The target was signal peptidase I from Mycobacteriaceae.

Target sequence: MSYDIEFWRTEPAEGLNDPNIYRPFKTSSTLSQKVVDFMEEPDVLALAEGYEISDATTGIQLRYTRDAVVIHISYGHKDDPDSVIQTAYAIAKIVEHETGLTGYDPQIEERTGATQRAVEAYRYGIEMTQQVATNS

Starting antibody Fv, numbered sequentially along each chain: VH: QVQLVQSGAEVKKPGASVKVSCKASGYTVLIREINWVRQAPGQGLEWMGLIDAQVGRTNYAQKLQGRVTMTTDTSTSTAYMELRSLRSDDTAVYYCARFPISKSESYWGQGTLVTVSS VL: DIQMTQSPSSLSASVGDRVTITCKASQNIMFLLGWYQQKPGKAPKRLIYSTSRLASGVPSRFSGSGSGTEFTLTISNLQPEDFATYYCQQLLNQLYTFGQGTKLEIK

In silico complex, binder last:
């Protein structure tokens, strides 16, 4: 269970059904290096299908392959939600600049950048995760 | 400024155990991940393993599996490395260190000489 | 585990020289490589992180390059204080393997 940021190959106004959304892109070491440089406590893990760059401080994980990038944000971290969303959206900007992809936030159904709305959605996800833990 | 301060030198017999401490002091940089590295006289650096205190995960170098245990005490900001069944080729300086992969600063303790002699 | 192979194991050079030390990884480690300098009786000091980025306070005569599996440390205009042992370190998968070291001696 996580707060997710997706990346698409089209302008947001052209929508979710563009058949080019999954066309391969060549992820460069420049993308990975800039994300690692930005994070406070980064780690890099090789996965079977790609790489994961994780920031232990914020609970933000960037996963990518040749043809896809996703950001996952844990609900179980200790940092201030406002700071976490600001950091995740800054990382999304790095991804956009380095790949040409467009960041999309499905929790608020908008392009990345609506920080206050995203913080509200993230806080709600934290609350829902805590309710599930207490009911089990 | 963060400093890693280690316990003092030790002399041990073969078959004994040693436990080296590493206390983080200064700015409260997380001791989430503390690495241990050793260096035998005239030899290179050998990474022994790490402990991530926040999640309790340890990763040990393959050749030391079964002989090494790394722990932390978060209330005192102290990491520990215990090496068991000591042999003469375990004689080395033992360092604790933080190894960020990016611009964050790398920190090394001052080193702890452990001498294993019959 | 990822193996790191450094070459040469030792090197003699004069003040003012340019030297190159190479490190090879047994698998792709992307840019996740650091270089350390160590003088006798002292803890190592990080020179370079992320393959080519200089650590704070490190002179610009040190430079790093490479990617994937092959990496190089270059020291230009050698100074007397540069005679030391140099190590590469890979940082992928939280398994932080060192190369065996290169001792740089004054000729």
């Amino acid at each position: 269970m996580s707060y997710d940021i997706e990346f698409w190959r089209t302008e947001p106004a052209e929508g979710l059904n563009d058949p080019n959304i999954y066309r391969p892109f060549k992820t460069s070491s420049t993308l990975s290096q800039k994300v690692v440089d930005f994070m406070e406590e980064p780690d890099v893990l090789a996965l079977a299908e790609g790489y994961e760059i994780s920031d232990a401080t914020t609970g933000i994980q960037l996963r990518y392959t040749r043809d896809a990038v996703v950001i996952h944000i844990s609900y179980g971290h200790k940092d201030d939600p406002d700071s976490v969303i600001q950091t995740a959206y800054a990382i999304a900007k790095i991804v956009e600049h380095e790949t040409g992809l467009t960041g999309y936030d499905p929790q608020i159904e908008e392009r990345t950048g609506a920080t206050q709305r995203a913080v509200e959605a993230y806080r709600y996800g934290i609350e829902m995760t805590q309710q599930v833990a207490t009911n089990s | 400024q963060v400093q890693l301060v280690q316990s003092g030198a030790e002399v041990k017999k073969p078959g004994a155990s040693v436990k080296v401490s590493c206390k983080a002091s200064g700015y409260t940089v997380l001791i989430r991940e503390i690495n241990w590295v050793r260096q035998a006289p005239g030899q290179g650096l050998e990474w022994m393993g790490l402990i991530d205190a926040q999640v309790g995960r340890t990763n040990y170098a393959q050749k030391l599996q079964g002989r090494v245990t790394m722990t932390t005490d978060t209330s005192t900001s102290t990491a520990y490395m215990e090496l068991r069944s000591l042999r003469s080729d375990d004689t080395a300086v033992y360092y604790c260190a933080r190894f960020p992969i990016s611009k964050s600063e790398s920190y090394w303790g001052q080193g702890t000489l452990v001498t294993v002699s019959s | 585990d990822i193996q790191m192979t450094q070459s040469p194991s030792s090197l003699s050079a004069s003040v003012g020289d340019r030297v190159t030390i190479t490190c090879k990884a047994s698998q792709n480690i992307m840019f996740l490589l650091g270089w350390y300098q160590q003088k006798p009786g002292k803890a190592p000091k990080r020179l370079i992180y992320s393959t080519s980025r200089l650590a704070s306070g490190v002179p610009s005569r040190f430079s790093g390059s490479g990617s994937g599996t092959e990496f190089t440390l270059t020291i230009s205009n050698l100074q007397p204080e540069d005679f030391a042992t140099y190590y590469c370190q890979q940082l992928l998968n939280q398994l932080y393997t060192f190369g065996q070291g290169t001792k740089l001696e004054i000729k």

Nothing here was measured: all structures and binding effects were computational predictions.

The first mutant changed heavy Arg32 to Phe, heavy Ser102 to Leu and light Leu32 to Met. The old residues lay against target Ala56, Pro42 and Val44, respectively. The predicted interaction lost much of its strength against the starting design, which remained the template. No reliable pose emerged, and no single change could be blamed.

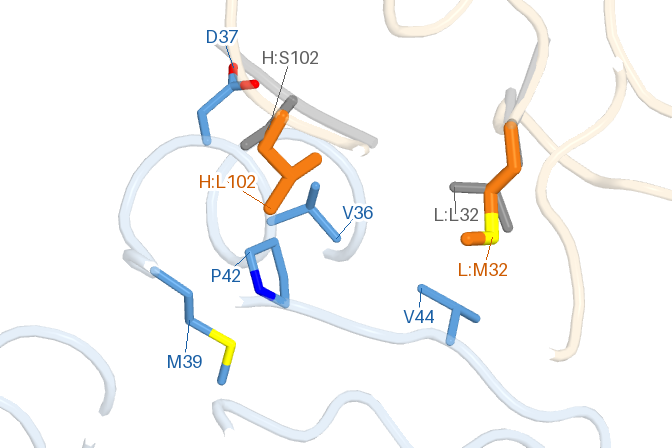
Heavy Ser102 to Leu and light Leu32 to Met near target Pro42 and Val44, with old side chains gray, new ones orange and target residues blue. In every panel, a dashed line is a polar contact in that particular model; only those that persist from model to model count as bonds in the text.

Light Ser50, which grazed target Gln33 and Asp37, was changed to Asp. The computed binding call was greatly weakened relative to the template. The complex could not be placed with confidence, but a new carboxylate probably repelled Asp37.

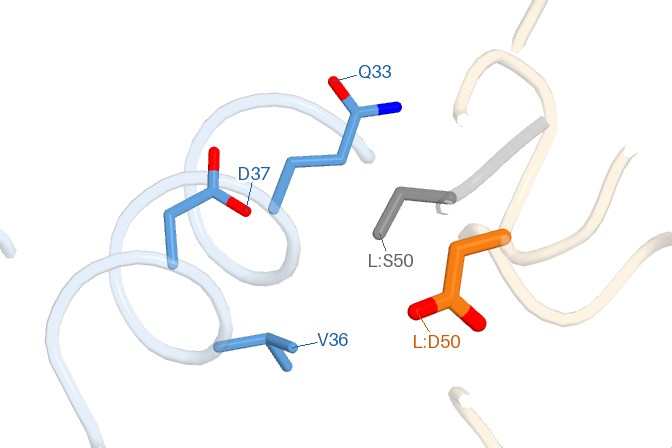
Light Ser50 to Asp, with target Gln33, Val36 and Asp37.

Heavy Ile101 to Tyr replaced a CDR-H3 side chain nestled against target Val36, Pro42, Asp43 and Val44. Binding dropped sharply, per the model. There was no dependable pose; the site may have fitted isoleucine's branched shape too closely to accept a ring.

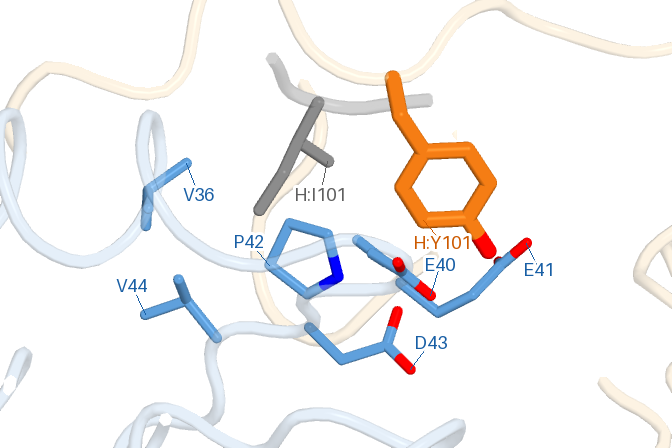
Heavy Ile101 to Tyr, with target Val36, Pro42, Asp43 and Val44.

Heavy Val29 to Arg altered a CDR-H1 position with no lasting target contact. The predicted interaction gained greatly in strength, and this mutant became the template. Arg29 formed a salt bridge with target Glu40, while heavy Arg32 left Ala56 and paired with Glu41. Added positive charge likely suited this acidic stretch of the target.

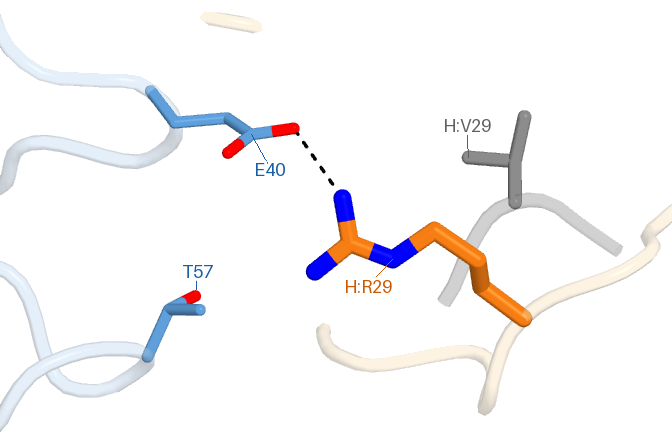
Heavy Val29 to Arg, with target Glu40 and Thr57.

The next mutant combined heavy Ile101 to Val, heavy Ser102 to Ala and light Leu32 to Ala. In the template, Ile101 touched target Val36, Pro42 and Asp43, Ser102 hydrogen-bonded to Asp37, and Leu32 met Val44. Predicted binding was greatly weakened. Val101 only brushed the target and light Ala32 lost steady contact, although Ala102 reached Val36 and heavy Lys103 reached Pro42. Together, the smaller side chains probably left the hydrophobic contact underfilled.

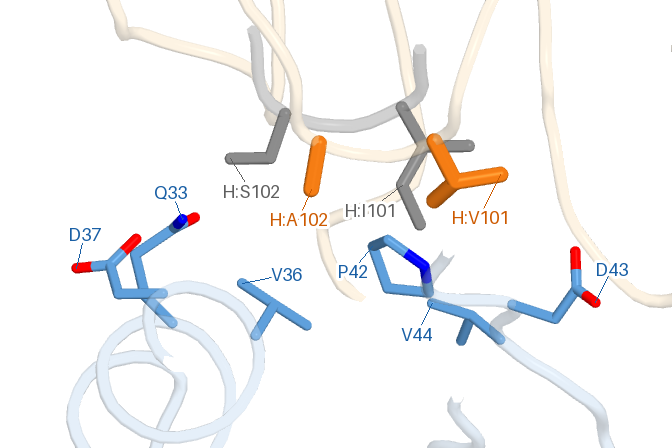
Heavy Ile101 to Val and Ser102 to Ala, with target Val36, Asp37, Pro42 and Val44.

Heavy Ser102 to Gly removed the hydroxyl that bonded to target Asp37. Modelled binding held steady, and the template was kept. Gly102 merely skimmed Val36 and Asp37, and heavy Ile101 lost its contact with Val36. The hydrogen bond thus seemed dispensable, making its loss an unlikely explanation for the previous result.

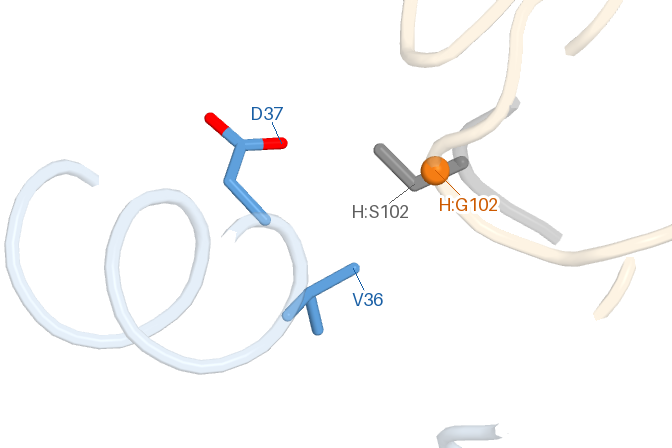
Heavy Ser102 to Gly, with target Val36 and Asp37.

Heavy Ser102 to Leu was then paired with light Leu92 to Lys and light Tyr96 to His. Ser102 had bonded to target Asp37, Leu92 had rested on Val44 and Leu45, and Tyr96 had grazed Asp43. The predicted interaction lost considerable strength against the template. No credible pose was found. Crowding at 102 or a charge on the hydrophobic strand could have been responsible.

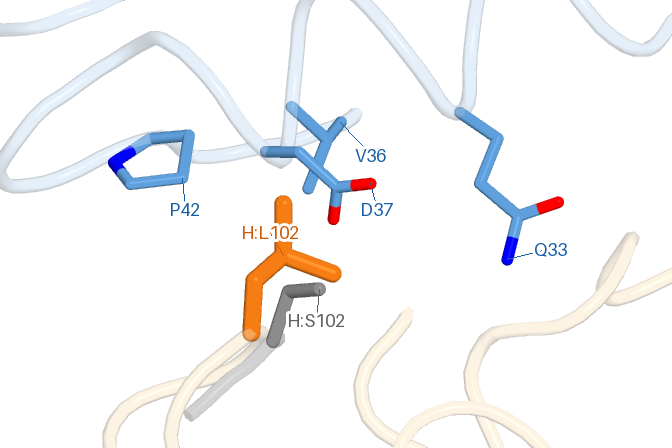
Heavy Ser102 to Leu, with target Val36, Asp37 and Pro42.

Another mutant changed heavy Arg32 to Glu, heavy Arg98 to Tyr and light Arg53 to Lys. All three arginines made salt bridges: Arg32 with target Glu41 and Asp43, Arg98 with Glu41, and Arg53 with Asp37, while also touching Gln33. The computed call was much weaker binding. The pose was uncertain, but removing two positive charges and adding a negative one plausibly clashed with the acidic surface.

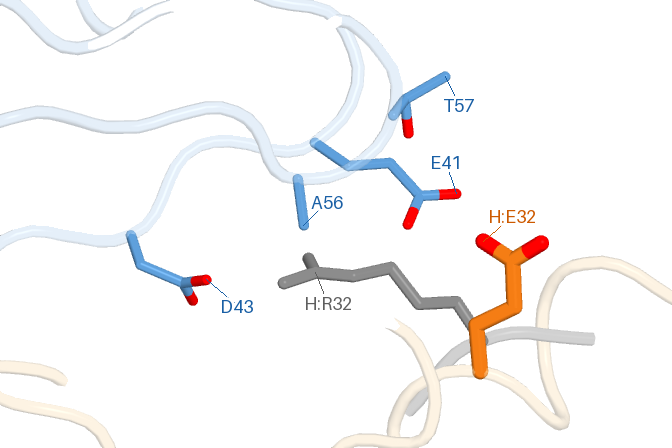
Heavy Arg32 to Glu, with target Glu41, Asp43 and Ala56.

Light Phe31 to Asn replaced a ring that lay along the target helix at Ser32, Gln33 and Val36. Binding dropped, per the model. Asn31 hydrogen-bonded to Gln33, but one polar contact apparently could not replace the ring's broad packing.

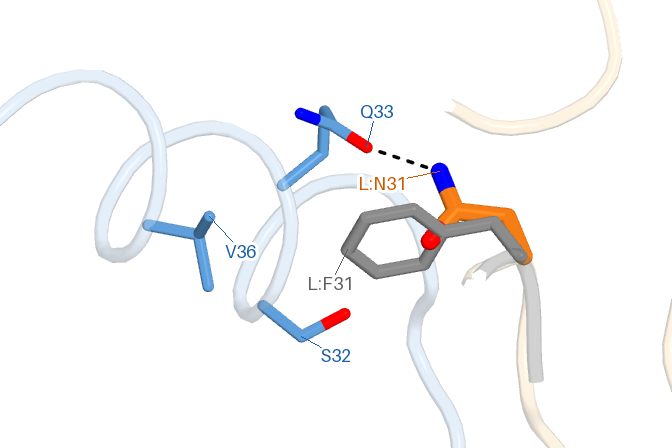
Light Phe31 to Asn, with target Ser32, Gln33 and Val36.

Heavy Arg29 to Lys, Asp52 to Asn and Arg98 to Lys came together. The arginines had paired with target Glu40 and Glu41, while Asp52 sat near the like-charged Asp43. The predicted interaction kept the strength of the template, which was retained. None of the new residues made steady contact. Relief of repulsion may have offset the lost salt bridges, or overall charge may have mattered more than exact pairing.

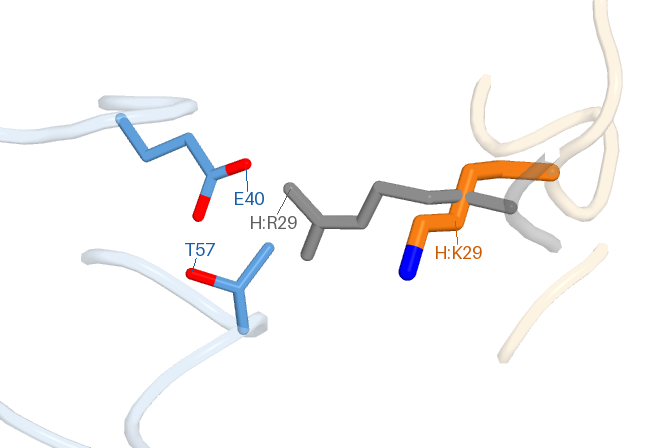
Heavy Arg29 to Lys, with target Glu40 and Thr57.

Heavy Arg32 to Asn, heavy Ile101 to Leu and light Phe31 to Leu followed. Arg32 had bridged to target Glu41 and Asp43, Ile101 had touched Val36, Pro42 and Asp43, and Phe31 had covered Ser32, Gln33 and Val36. Predicted binding was greatly weakened. Without a trustworthy pose, the lost charge could not be separated from the altered hydrophobic shapes.

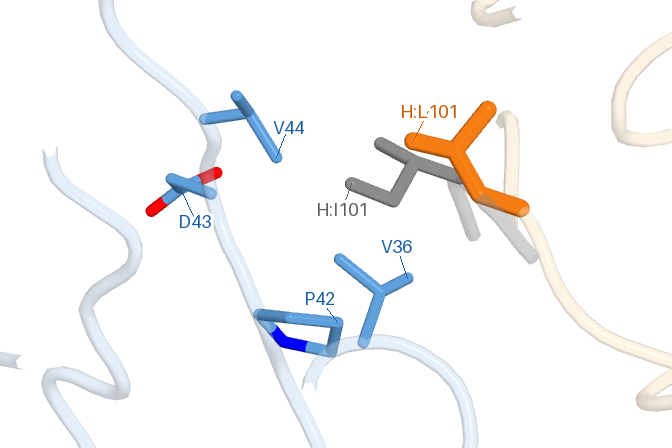
Heavy Ile101 to Leu, with target Val36, Pro42, Asp43 and Val44.

The same three residues, with the same contacts, were changed differently: heavy Arg32 to Gln, heavy Ile101 to Arg and light Phe31 to Val. Modelled binding dropped steeply. Again the pose was unresolved. Arginine may have fitted poorly against Val36 and Pro42 despite the nearby acids, though the other changes could equally have contributed.

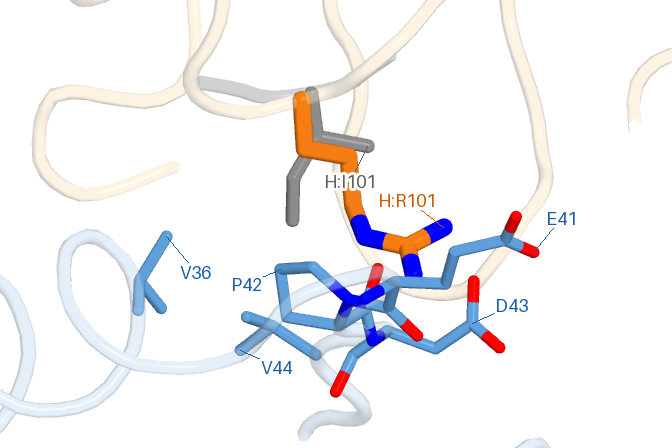
Heavy Ile101 to Arg, with target Val36, Glu41, Pro42 and Asp43.

Heavy Arg32 to Thr, Arg98 to Tyr and Ser102 to Tyr replaced both partners of target Glu41, one shared with Asp43, and the partner of Asp37. The predicted interaction lost much of the template's strength. No convincing pose was obtained; lost charge and added bulk were both plausible causes.

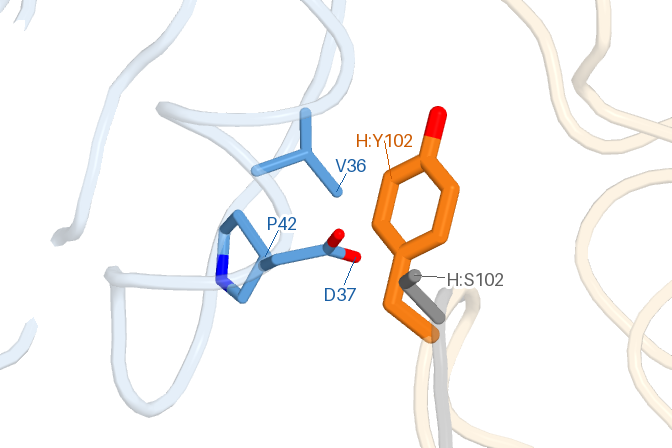
Heavy Ser102 to Tyr, with target Val36, Asp37 and Pro42.

The next mutant carried heavy Glu33 to Arg, heavy Asp52 to Ile and light Met30 to Leu. Both acidic residues had sat close to target Asp43, and Met30 had leaned on Tyr51. The computed binding call was improved, and this mutant became the template. Arg33 formed salt bridges with Glu41 and Asp43, while heavy Arg32 let go of Glu41. Ile52 brushed Asp43 and Ala56, and Leu30 stayed on Tyr51. Heavy Ser102 also gained a hydrogen bond to the Val36 backbone, and light Gln94 reached Leu45. Turning repulsion into attraction was the likely benefit, although no change was tested alone.

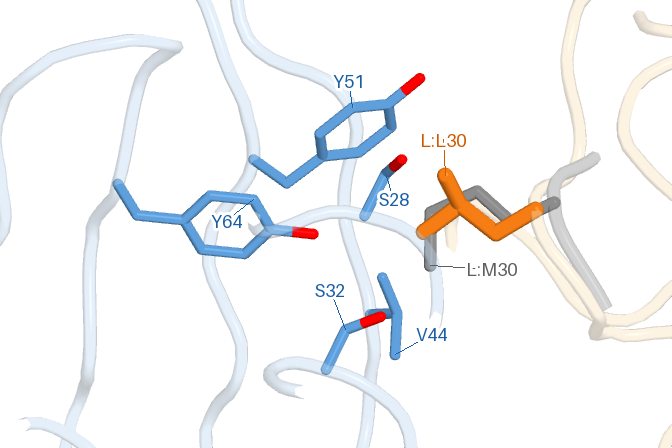
Light Met30 to Leu, with target Ser32, Val44, Tyr51 and Tyr64.

Light Gln94 to Lys replaced a residue that hydrogen-bonded to target Asp43 and lay against it and Leu45. Binding held steady, per the model, and the template stayed. Lys94 kept the packing but made neither a hydrogen bond nor a salt bridge, perhaps because heavy Arg33 already engaged Asp43.

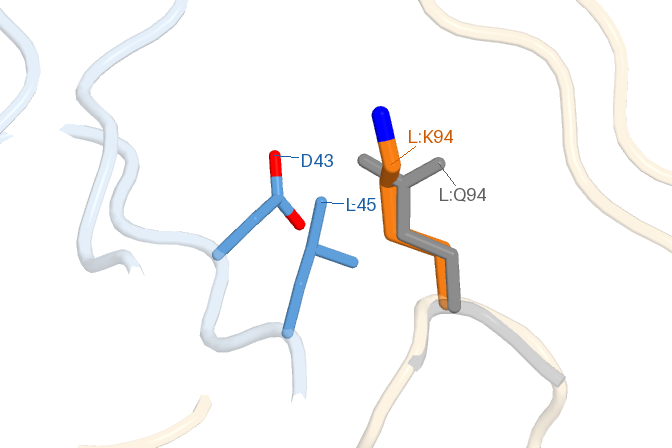
Light Gln94 to Lys, with target Asp43 and Leu45.

Light Leu30, which rested on target Tyr51, was changed to Phe. The predicted interaction lost strength against the template. Phe30 still touched Tyr51, so the contacts did not explain the loss; a rigid ring may have fitted less well than leucine or methionine.

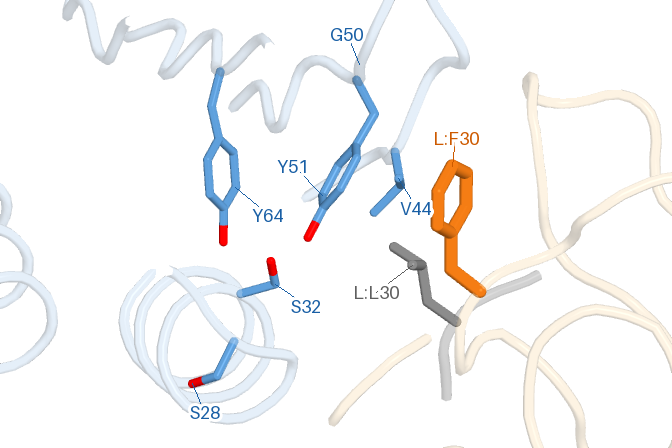
Light Leu30 to Phe, with target Ser32, Val44, Tyr51 and Tyr64.

The best design therefore carried heavy Val29 to Arg, Glu33 to Arg and Asp52 to Ile, plus light Met30 to Leu. It had a confidently modelled interface and was predicted to bind far better than the start.

Final sequence: VH: QVQLVQSGAEVKKPGASVKVSCKASGYTRLIRRINWVRQAPGQGLEWMGLIIAQVGRTNYAQKLQGRVTMTTDTSTSTAYMELRSLRSDDTAVYYCARFPISKSESYWGQGTLVTVSS VL: DIQMTQSPSSLSASVGDRVTITCKASQNILFLLGWYQQKPGKAPKRLIYSTSRLASGVPSRFSGSGSGTEFTLTISNLQPEDFATYYCQQLLNQLYTFGQGTKLEIK

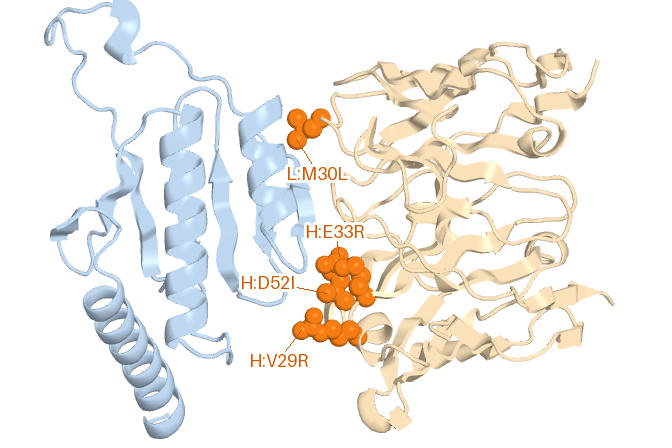
The whole final complex, with the target pale blue, the binder pale orange and changed side chains as orange spheres.

Overall, the predictions favored positive charge facing the target's acids: heavy Arg29 at Glu40, heavy Arg33 at Glu41 and Asp43, heavy Arg98 at Glu41, and light Arg53 at Asp37. They also favored well-fitted hydrophobic side chains: aromatic light Phe31 on the helix, aliphatic light Leu30 on Tyr51, and light Leu32 and Leu92 on Val44. Light Asn93 hydrogen-bonded to the backbone of target Val44 and Ala46, but was never varied.

Heavy 102 did best small, as Ser or Gly, and light 94 accepted Gln or Lys. Heavy Ile101 and Arg32 were not among the final main contacts, yet every mutant replacing either fared far worse, mostly alongside other changes. The predictions argued against acidic residues near target Asp37 or Asp43, rings at heavy 101 or light 30, and a small polar residue at light 31.